The target is a NifU family protein from Saprospirales, possibly just one domain of it.

Target sequence: MSTAEKNDLLQKIDTALNDVRPHLKVDGGNVEVVDITDDNIVKIKWVGTCVNCNMSEMTMRAGIEQTLRNKIPEIQSVEAINGLTIQNHP

Starting antibody Fv, numbered sequentially along each chain: VH: EVQLQESGPGLVKPSQSLSLTCTVTGYSITSDSFWNWLRQLPGNKLEWMGYISYNGSTKYNPSLKRRISITRDTSKNQFFLQLNSVTTEDTATYYCARVDLRLIGAMGYWGQGTSVTVSS VL: DIQMTQTTSSLSASLGDRVTISCRASQDVAKFLNWYQQKPDGTVKLLIYYASNLQSGVPSRFSGSGSGTDYSLTISNLDQDDIATYFCQQNLRNPLTFGGGTKLEIK

Here is the predicted structure of the unmutated complex.
Amino acid sequence: MSTAEKNDLLQKIDTALNDVRPHLKVDGGNVEVVDITDDNIVKIKWVGTCVNCNMSEMTMRAGIEQTLRNKIPEIQSVEAINGLTIQNHP
Amino acid sequence: EVQLQESGPGLVKPSQSLSLTCTVTGYSITSDSFWNWLRQLPGNKLEWMGYISYNGSTKYNPSLKRRISITRDTSKNQFFLQLNSVTTEDTATYYCARVDLRLIGAMGYWGQGTSVTVSS
Amino acid sequence: DIQMTQTTSSLSASLGDRVTISCRASQDVAKFLNWYQQKPDGTVKLLIYYASNLQSGVPSRFSGSGSGTDYSLTISNLDQDDIATYFCQQNLRNPLTFGGGTKLEIK
């Protein structure tokens, strides 16, 4: 896909992630989209300070995938490049 | 069709290790999904033990205090439970289960369960 | 840990009845709440995920509802096949935790 199409799609993904962010922010966490592959695999990164975070990464990835696929049906899957419980700076 | 089947010894002596195998057919354990172990203790007490993910990462229930190890053999499409230093309180029916991300983290496919007794 | 409470441990009802099984979480689980059916032979099936979504292959007479800390499973038009124990489970936070189960018998 073209650079312009990719950047537009990344912006749509970032906006869609706002539906999930309230769940993460309870524990001081957040999520960023970092890439989408030519195969429509979305790459995300867990960010923020998740002190004492016990949020299920399995469940949060599932929620993100459902939210994104509902809003952007061509998305194939979602992969995280890091772990939810690892402290990451924005 | 995805199927999961537990196997292993039904009787284990106290202080030894419990080792179980979950054999997965109809789906590759490395494609996606989270591959979970659970147990049902007396009194209908279902307990989540932990998982190994499609990429090999693990997460365990803190209640098992690092007695637990979940591993896999991708060439055999199997994943394994090891529970060390067992006591009679580990007597339970053990299940393996698949979490598909499309079910918002719910356990959509379960093995039939295997009974394990810890006894002298 | 999030404690899941099913205050009714057993329930007896007649064929064709409508029953509701309740589940309460010790804290808000934000609809990350699933329902499972365990048959007498020990086999387990997912019925409902994310509070109200029906799993593929599950009859529409099963439905789920609730939010926050209070959730319920409703079974309409009870059938002989519905003899089972029903478990709720939260999957928002680790460790994942289950309710104590509600055993349904049909008289």
């Amino acid at each position: 896909m073209s650079t312009a199409e990719k950047n537009d799609l990344l912006q749509k993904i970032d906006t869609a992630l706002n539906d999930v962010r309230p769940h993460l922010k309870v524990d001081g966490g957040n999520v960023e989209v970092v890439d989408i592959t030519d195969d429509n695999i979305v790459k995300i990164k867990w960010v923020g300070t998740c002190v004492n975070c016990n949020m299920s990464e399995m469940t949060m990835r599932a929620g993100i995938e459902q939210t994104l696929r509902n809003k952007i049906p061509e998305i194939q899957s979602v992969e995280a490049i890091n772990g939810l419980t690892i402290q990451n700076h924005p | 069709e995805v199927q999961l089947q537990e196997s292993g010894p039904g009787l284990v002596k106290p202080s030894q290790s419990l080792s179980l195998t979950c054999t997965v057919t109809g789906y590759s354990i490395t494609s996606d999904s989270f591959w979970n172990w659970l147990r049902q203790l007396p009194g209908n007490k279902l307990e989540w033990m932990g998982y190994i993910s499609y990429n090999g990462s693990t997460k365990y229930n803190p209640s098992l205090k690092r007695r637990i190890s979940i591993t896999r053999d991708t060439s055999k499409n199997q994943f394994f439970l090891q529970l060390n230093s067992v006591t009679t309180e580990d007597t339970a029916t053990y299940y393996c289960a698949r979490v598909d991300l499309r079910l918002i983290g719910a356990m959509g496919y379960w093995g039939q369960g295997t009974s394990v007794t810890v006894s002298s | 840990d999030i404690q899941m409470t099913q205050t009714t441990s057993s329930l007896s009802a007649s064929l064709g009845d409508r029953v509701t099984i309740s589940c309460r979480a010790s804290q808000d689980v934000a609809k990350f709440l699933n329902w499972y059916q365990q048959k007498p032979d020990g086999t387990v099936k997912l019925l409902i995920y994310y509070a109200s979504n029906l799993q593929s292959g599950v009859p529409s007479r099963f439905s789920g509802s609730g939010s926050g800390t209070d959730y319920s499973l409703t079974i309409s038009n009870l059938d002989q096949d519905d003899i089972a124990t029903y478990f709720c489970q939260q999957n928002l936070r680790n460790p994942l935790t289950f309710g104590g189960g509600t055993k349904l018998e049909i008289k």

Every structure and effect on binding described here is computed, not measured.

Problem: Heavy Ile104 packs against target Gln66, and light Phe32 against target His23, Thr59 and Met60. Does mutating heavy isoleucine 104 to aspartate and light phenylalanine 32 to asparagine improve predicted binding?

Solution: No, it makes it far worse, leaving no reliable pose. Both mutations replace hydrophobic packing with smaller polar groups, and either could be responsible. The starting sequence remains the working design.

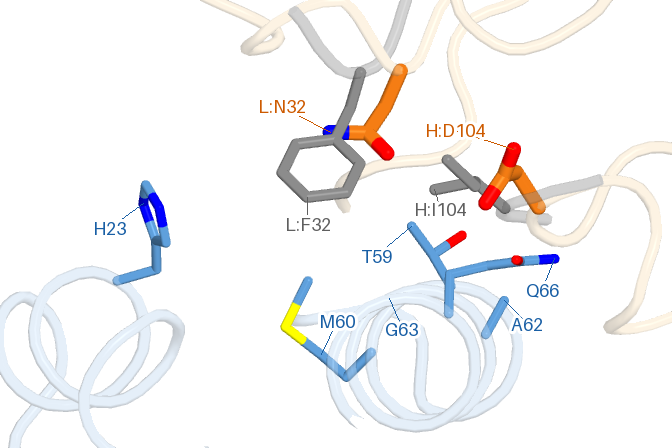
Heavy isoleucine 104 to aspartate and light phenylalanine 32 to asparagine (old side chains gray, new orange) are shown with target His23, Thr59, Met60 and Gln66 (blue). In every panel, a dashed line is a polar contact in that particular model; some don't hold up in repeat predictions, and the text doesn't count them.

Problem: Light Asn91 hydrogen-bonds to target Thr59. True or false: light asparagine 91 to leucine, with heavy isoleucine 104 to aspartate at target Gln66, weakens predicted binding.

Solution: True, greatly, and the pose is again uncertain. Both discarded variants share heavy Asp104, which suggests that burying a charge there is costly, though its partners may also hurt.

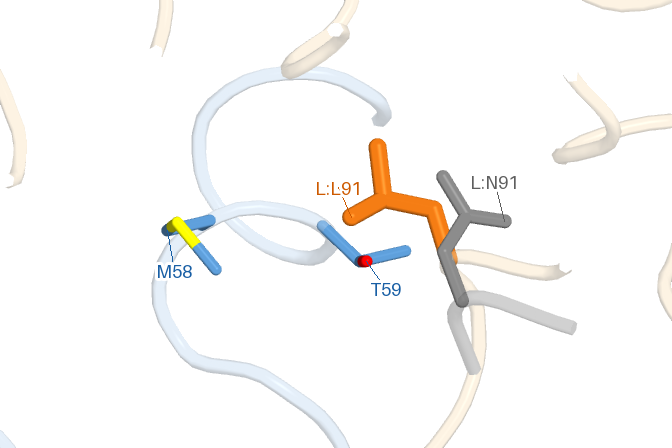
Light asparagine 91 to leucine is shown with target Met58 and Thr59.

Problem: Heavy Tyr54 packs against and hydrogen-bonds to target Arg61. Light Leu92 touches target Met55 and bonds backbone to backbone with target Ser56. What do heavy tyrosine 54 to valine and light leucine 92 to histidine do to predicted affinity?

Solution: They reduce it and are dropped. Heavy Val54 has no lasting contact, and light His92 keeps only the backbone bond. The lost contacts probably outweigh the gains, which include a salt bridge from heavy Asp32 to target Arg61.

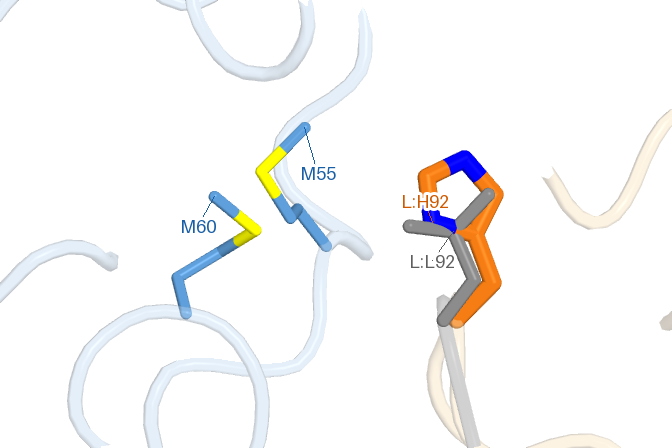
Light leucine 92 to histidine is shown with target Met55 and Met60.

Problem: Consider heavy asparagine 36 to phenylalanine and heavy tyrosine 54 to arginine. The asparagine grazes target Met58, and the tyrosine engages target Arg61. Is predicted binding raised, lowered or preserved?

Solution: It is raised, and this becomes the working design. Heavy Phe36 packs against target Met58, plausibly because an aromatic ring suits methionine's flexible, nonpolar side chain. Heavy Arg54 pairs with target Glu79 but sits near the like-charged Arg61, which gains a salt bridge to heavy Asp32. Neither mutation can be credited alone.

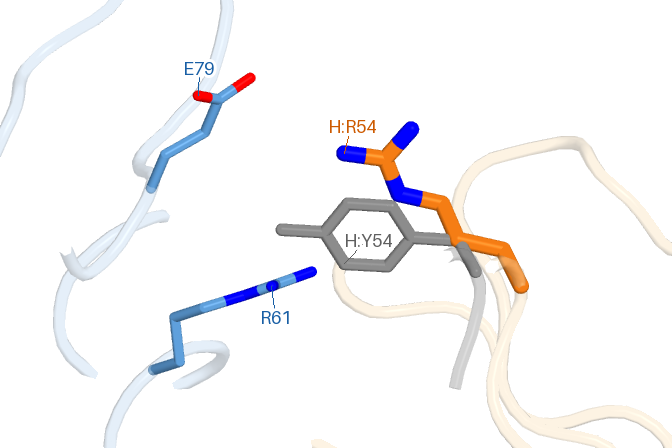
Heavy tyrosine 54 to arginine is shown with target Arg61 and Glu79.

Problem: Light Ala30 brushes target His23, while light Asn94 bonds to the backbone of target Asn54 and rests on Ser56. Do light alanine 30 to phenylalanine and light asparagine 94 to aspartate improve predicted binding?

Solution: No, they worsen it and are not kept. Light Phe30 packs against target His23 and Val26, and light Asp94 adds a hydrogen bond to target Asn54, while heavy Tyr51 leaves target Met58. These contacts do not clearly explain the decline.

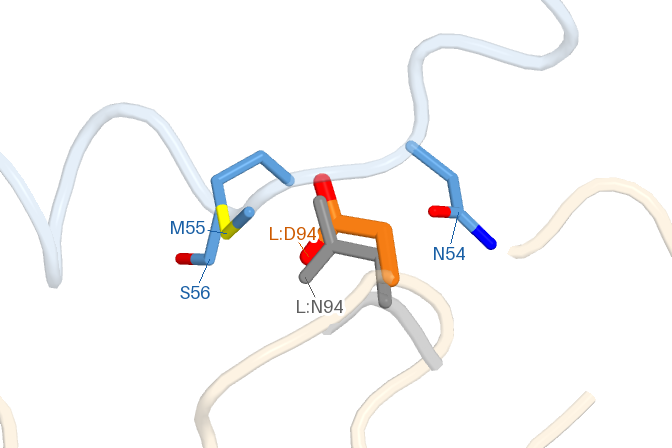
Light asparagine 94 to aspartate is shown with target Asn54, Met55 and Ser56.

Problem: Heavy Phe34 and Tyr51 both pack against target Met58. True or false: heavy phenylalanine 34 to tryptophan with heavy tyrosine 51 to glutamine weakens predicted binding.

Solution: False; it barely shifts, so the working design stands. Heavy Trp34 covers target Met58 and Arg61, heavy Gln51 makes no stable contact, and heavy Arg54 loses its salt bridge. The larger ring may offset these losses, or they may matter little.

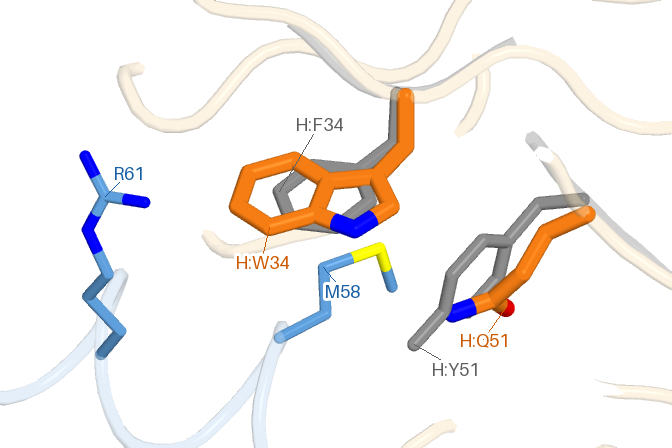
Heavy phenylalanine 34 to tryptophan and heavy tyrosine 51 to glutamine are shown with target Met58 and Arg61.

Problem: Heavy Gly105, in CDR-H3, lightly touches target Met58 and Ala62. What does heavy glycine 105 to arginine do to predicted affinity?

Solution: It reduces it sharply and is rejected. No dependable pose emerges. There is probably no room for a long, charged side chain, or the loop may need glycine's flexibility.

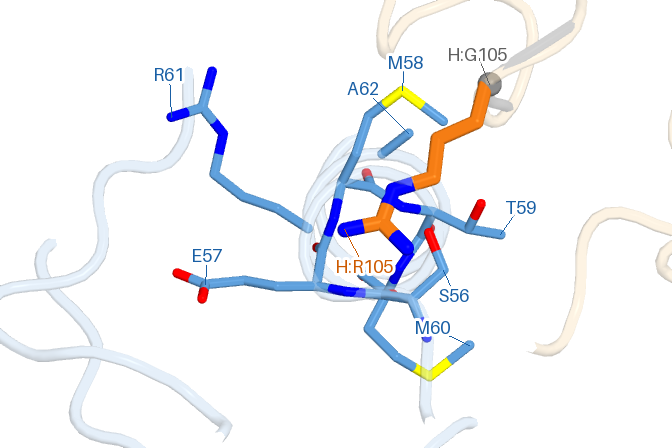
Heavy glycine 105 to arginine is overlaid on the earlier design's pose, with target Met58, Thr59 and Ala62.

Problem: Consider light asparagine 91 to alanine. In the working design, the asparagine holds target Thr59 through a backbone hydrogen bond. Does the mutation raise, lower or preserve predicted binding?

Solution: It lowers it, so asparagine stays. The backbone bond survives, leaving the decline unexplained by contacts. Alanine may fill the space less well or give the loop less support.

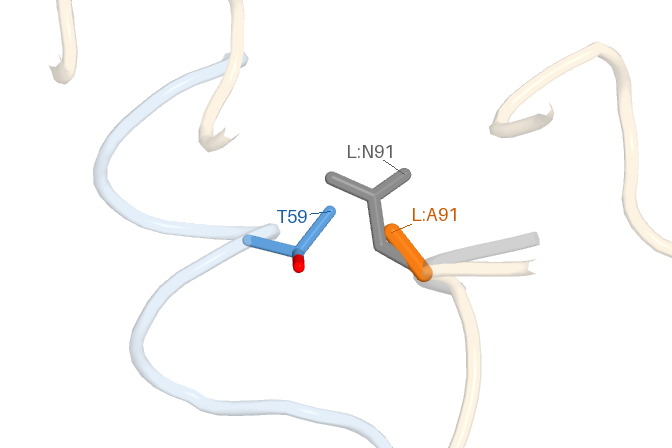
Light asparagine 91 to alanine is shown with target Thr59.

Problem: Light Phe32 packs against target His23, Thr59 and Met60. Light Arg93 forms a salt bridge with target Asp27, hydrogen-bonds to Asn54, and lies against Asn54 and Met55. Do light phenylalanine 32 to asparagine and light arginine 93 to phenylalanine improve predicted binding?

Solution: No, they make it worse and are set aside. Light Asn32 only skims target His23 and Thr59. Light Phe93 packs against target Val26, Asn54 and Met55 but cannot replace arginine's polar bonds. Either loss could account for the result.

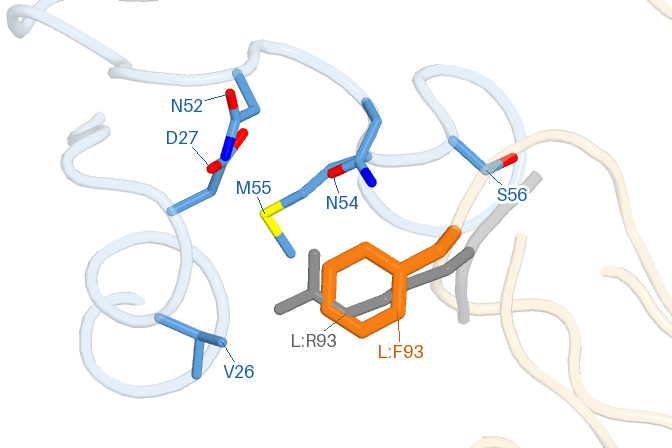
Light arginine 93 to phenylalanine is shown with target Val26, Asp27, Asn54 and Met55.

Problem: Heavy Arg54 pairs with target Glu79 near Arg61, and light Asn91 bonds to target Thr59. True or false: heavy arginine 54 to tyrosine with light asparagine 91 to proline weakens predicted binding.

Solution: False; it stays about level, and the working design is unchanged. Heavy Tyr54 hydrogen-bonds to target Arg61, while light Pro91 keeps the backbone bond and packs against target Thr59. The salt bridges of heavy positions 32 and 54 disappear, so they seem dispensable, unless the new contacts compensate.

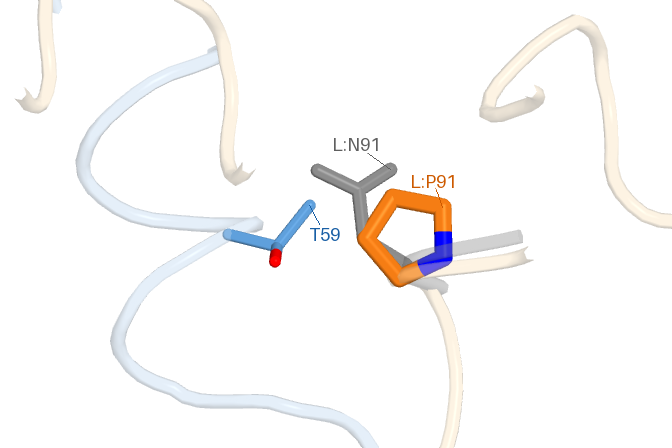
Light asparagine 91 to proline is shown with target Thr59.

Problem: Heavy Ile104 rests against target Gln66. What does heavy isoleucine 104 to tyrosine do to predicted affinity?

Solution: It raises it, and the mutation joins the working design. The tyrosine packs against both target Gly63 and Gln66. Glycine leaves an exposed patch of helix that a flat ring can likely cover better than isoleucine.

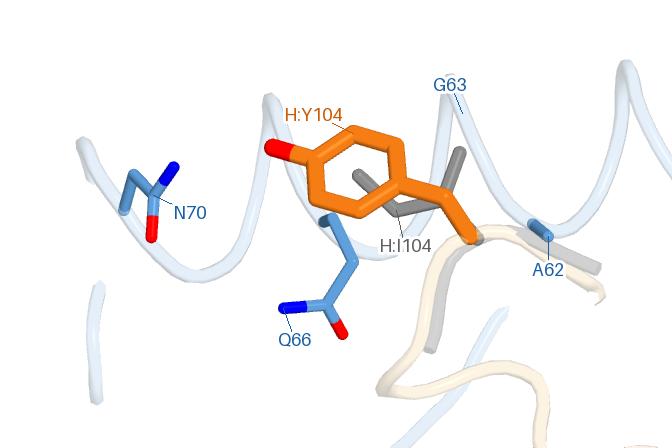
Heavy isoleucine 104 to tyrosine is shown with target Ala62, Gly63, Gln66 and Asn70.

Problem: Consider heavy arginine 102 to tyrosine and light leucine 96 to tyrosine. The arginine touches target Gln66 near the like-charged Arg69, and the leucine hardly reaches target Ser56. Is predicted binding raised, lowered or preserved?

Solution: It is raised, and both mutations are carried forward. Light Tyr96 hydrogen-bonds to target Ser56 and packs against Ser56 and Met58, while heavy Tyr102 just grazes target Gln66. Added contact and relieved repulsion may both help, even though heavy Tyr51 and Arg54 lose their contacts.

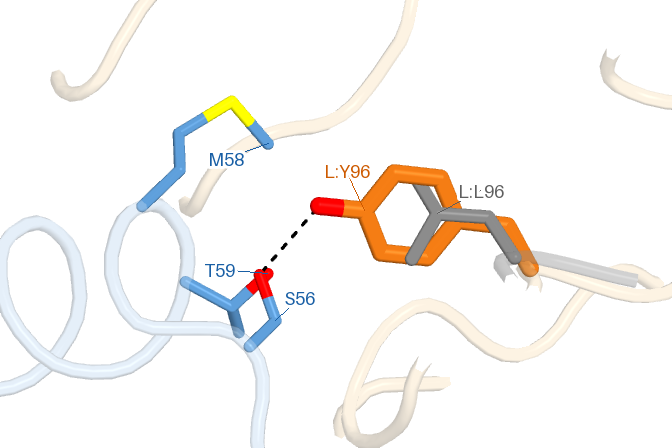
Light leucine 96 to tyrosine is shown with target Ser56, Met58 and Thr59.

Problem: Heavy Tyr102 skims target Gln66, and heavy Tyr104 covers target Gly63 and Gln66. Do heavy tyrosine 102 to asparagine and heavy tyrosine 104 to threonine improve predicted binding?

Solution: No, they make it much worse, so both tyrosines stay. Heavy Asn102 has no persistent contact, and heavy Thr104 trades packing for a hydrogen bond to target Gln66. That bond is probably a poor substitute for the ring, although the mutations are not separated.

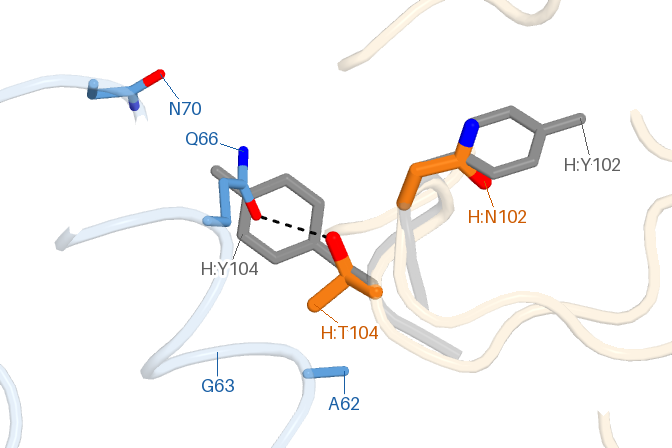
Heavy tyrosine 104 to threonine and heavy tyrosine 102 to asparagine are shown with target Gly63, Gln66 and Asn70.

Problem: Heavy Phe34 lies against target Met58. True or false: heavy phenylalanine 34 to tyrosine weakens predicted binding.

Solution: False; it hardly moves, and phenylalanine is retained. Tyrosine makes the same contact and its hydroxyl finds no target partner, so the ring appears to be what counts.

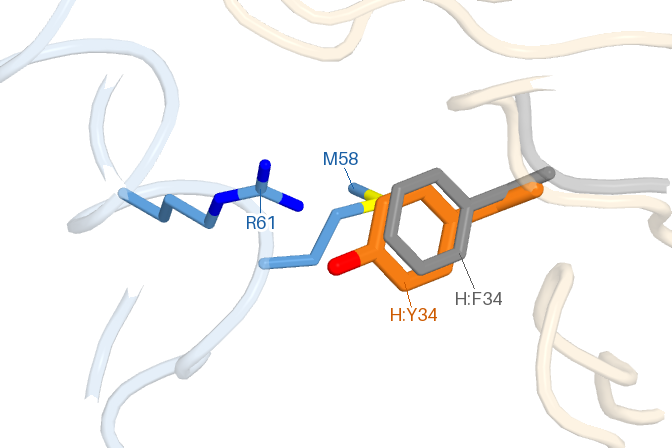
Heavy phenylalanine 34 to tyrosine is shown with target Met58 and Arg61.

Problem: Heavy Gly105 sits close to target Met58 and Ala62, and light Phe32 now packs against target Thr59 and Gly63. What do heavy glycine 105 to aspartate and light phenylalanine 32 to methionine do to predicted affinity?

Solution: They reduce it severely and are discarded, with no trustworthy pose. Variants with either charge at heavy 105 have now fared badly, suggesting a lack of room, though losing the light-chain ring may contribute.

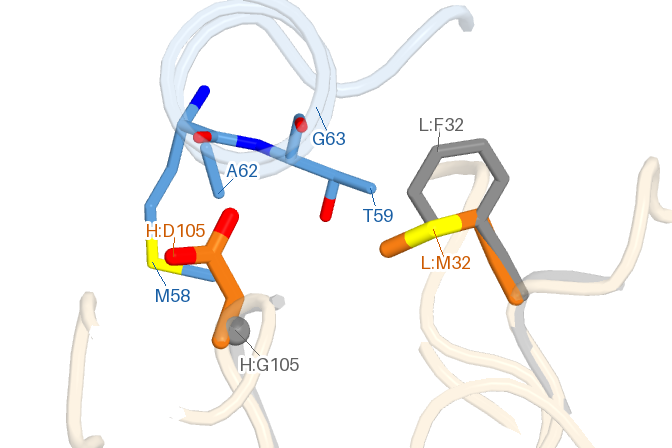
Heavy glycine 105 to aspartate and light phenylalanine 32 to methionine are overlaid on the earlier design's pose, with target Met58, Thr59, Ala62 and Gly63.

Problem: Consider heavy leucine 101 to valine and light asparagine 91 to histidine. The leucine packs against target Arg61 and Ala62, and the asparagine bonds to target Thr59. Is predicted binding raised, lowered or preserved?

Solution: It is lowered greatly, and the working design stands. Heavy Val101 touches target Ala62 and Glu65, and light His91 adds a hydrogen bond and packing at target Thr59. Light Phe32 shifts from target Gly63 toward His23 and Met60. The fit may be disturbed, but the contacts do not account for so large a drop.

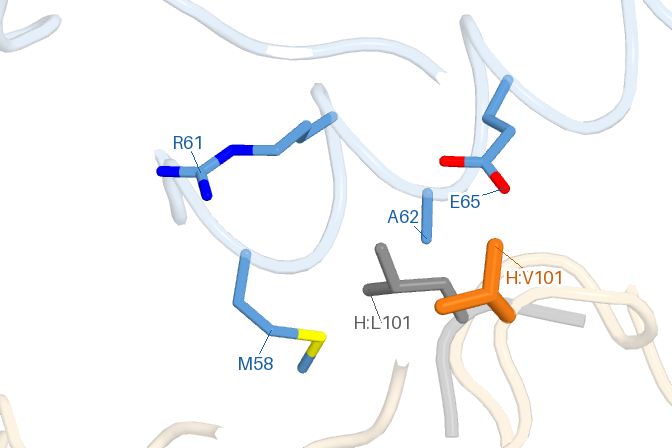
Heavy leucine 101 to valine is shown with target Met58, Arg61, Ala62 and Glu65.

The best design carries heavy Phe36, Arg54, Tyr102 and Tyr104 and light Tyr96. It has a confidently modelled interface and is predicted to bind far better than the start.

Final sequence: VH: EVQLQESGPGLVKPSQSLSLTCTVTGYSITSDSFWFWLRQLPGNKLEWMGYISRNGSTKYNPSLKRRISITRDTSKNQFFLQLNSVTTEDTATYYCARVDLYLYGAMGYWGQGTSVTVSS VL: DIQMTQTTSSLSASLGDRVTISCRASQDVAKFLNWYQQKPDGTVKLLIYYASNLQSGVPSRFSGSGSGTDYSLTISNLDQDDIATYFCQQNLRNPYTFGGGTKLEIK

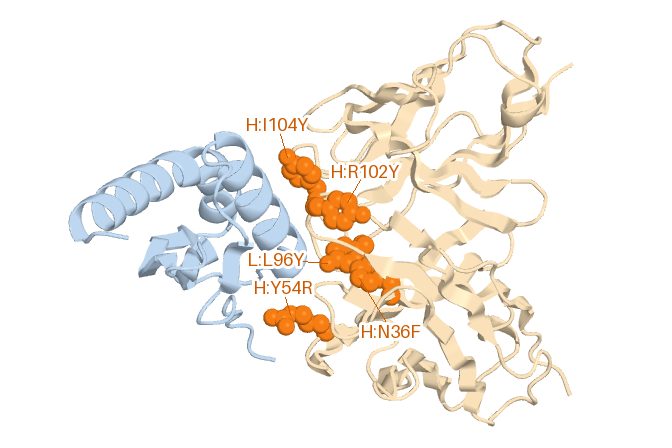
The final complex is shown with the target pale blue, the binder pale orange and the side chains that differ from the start as orange spheres.

The predictions favor a binder that surrounds target Met58 with nonpolar side chains: aromatic rings at heavy 34 and 36, heavy Val99, and light Tyr96, which also hydrogen-bonds to target Ser56. Along the target's helix, they favor heavy Leu101 on Arg61 and Ala62, heavy Tyr104 over Gly63 and Gln66, and light Phe32 on Thr59 and Gly63. Light residues 91 to 94 hold target Asn54, Ser56 and Thr59 through backbone hydrogen bonds, with light Leu92 packing on target Met55 and light Arg93 pairing with target Asp27. Heavy 51 and 54 appear more tolerant.

The predictions argue for keeping glycine at heavy 105 and against small polar residues at heavy 104 or light 32, alanine at light 91 and, more tentatively, a positive charge near target Arg69. Extra contacts alone do not guarantee better predicted binding.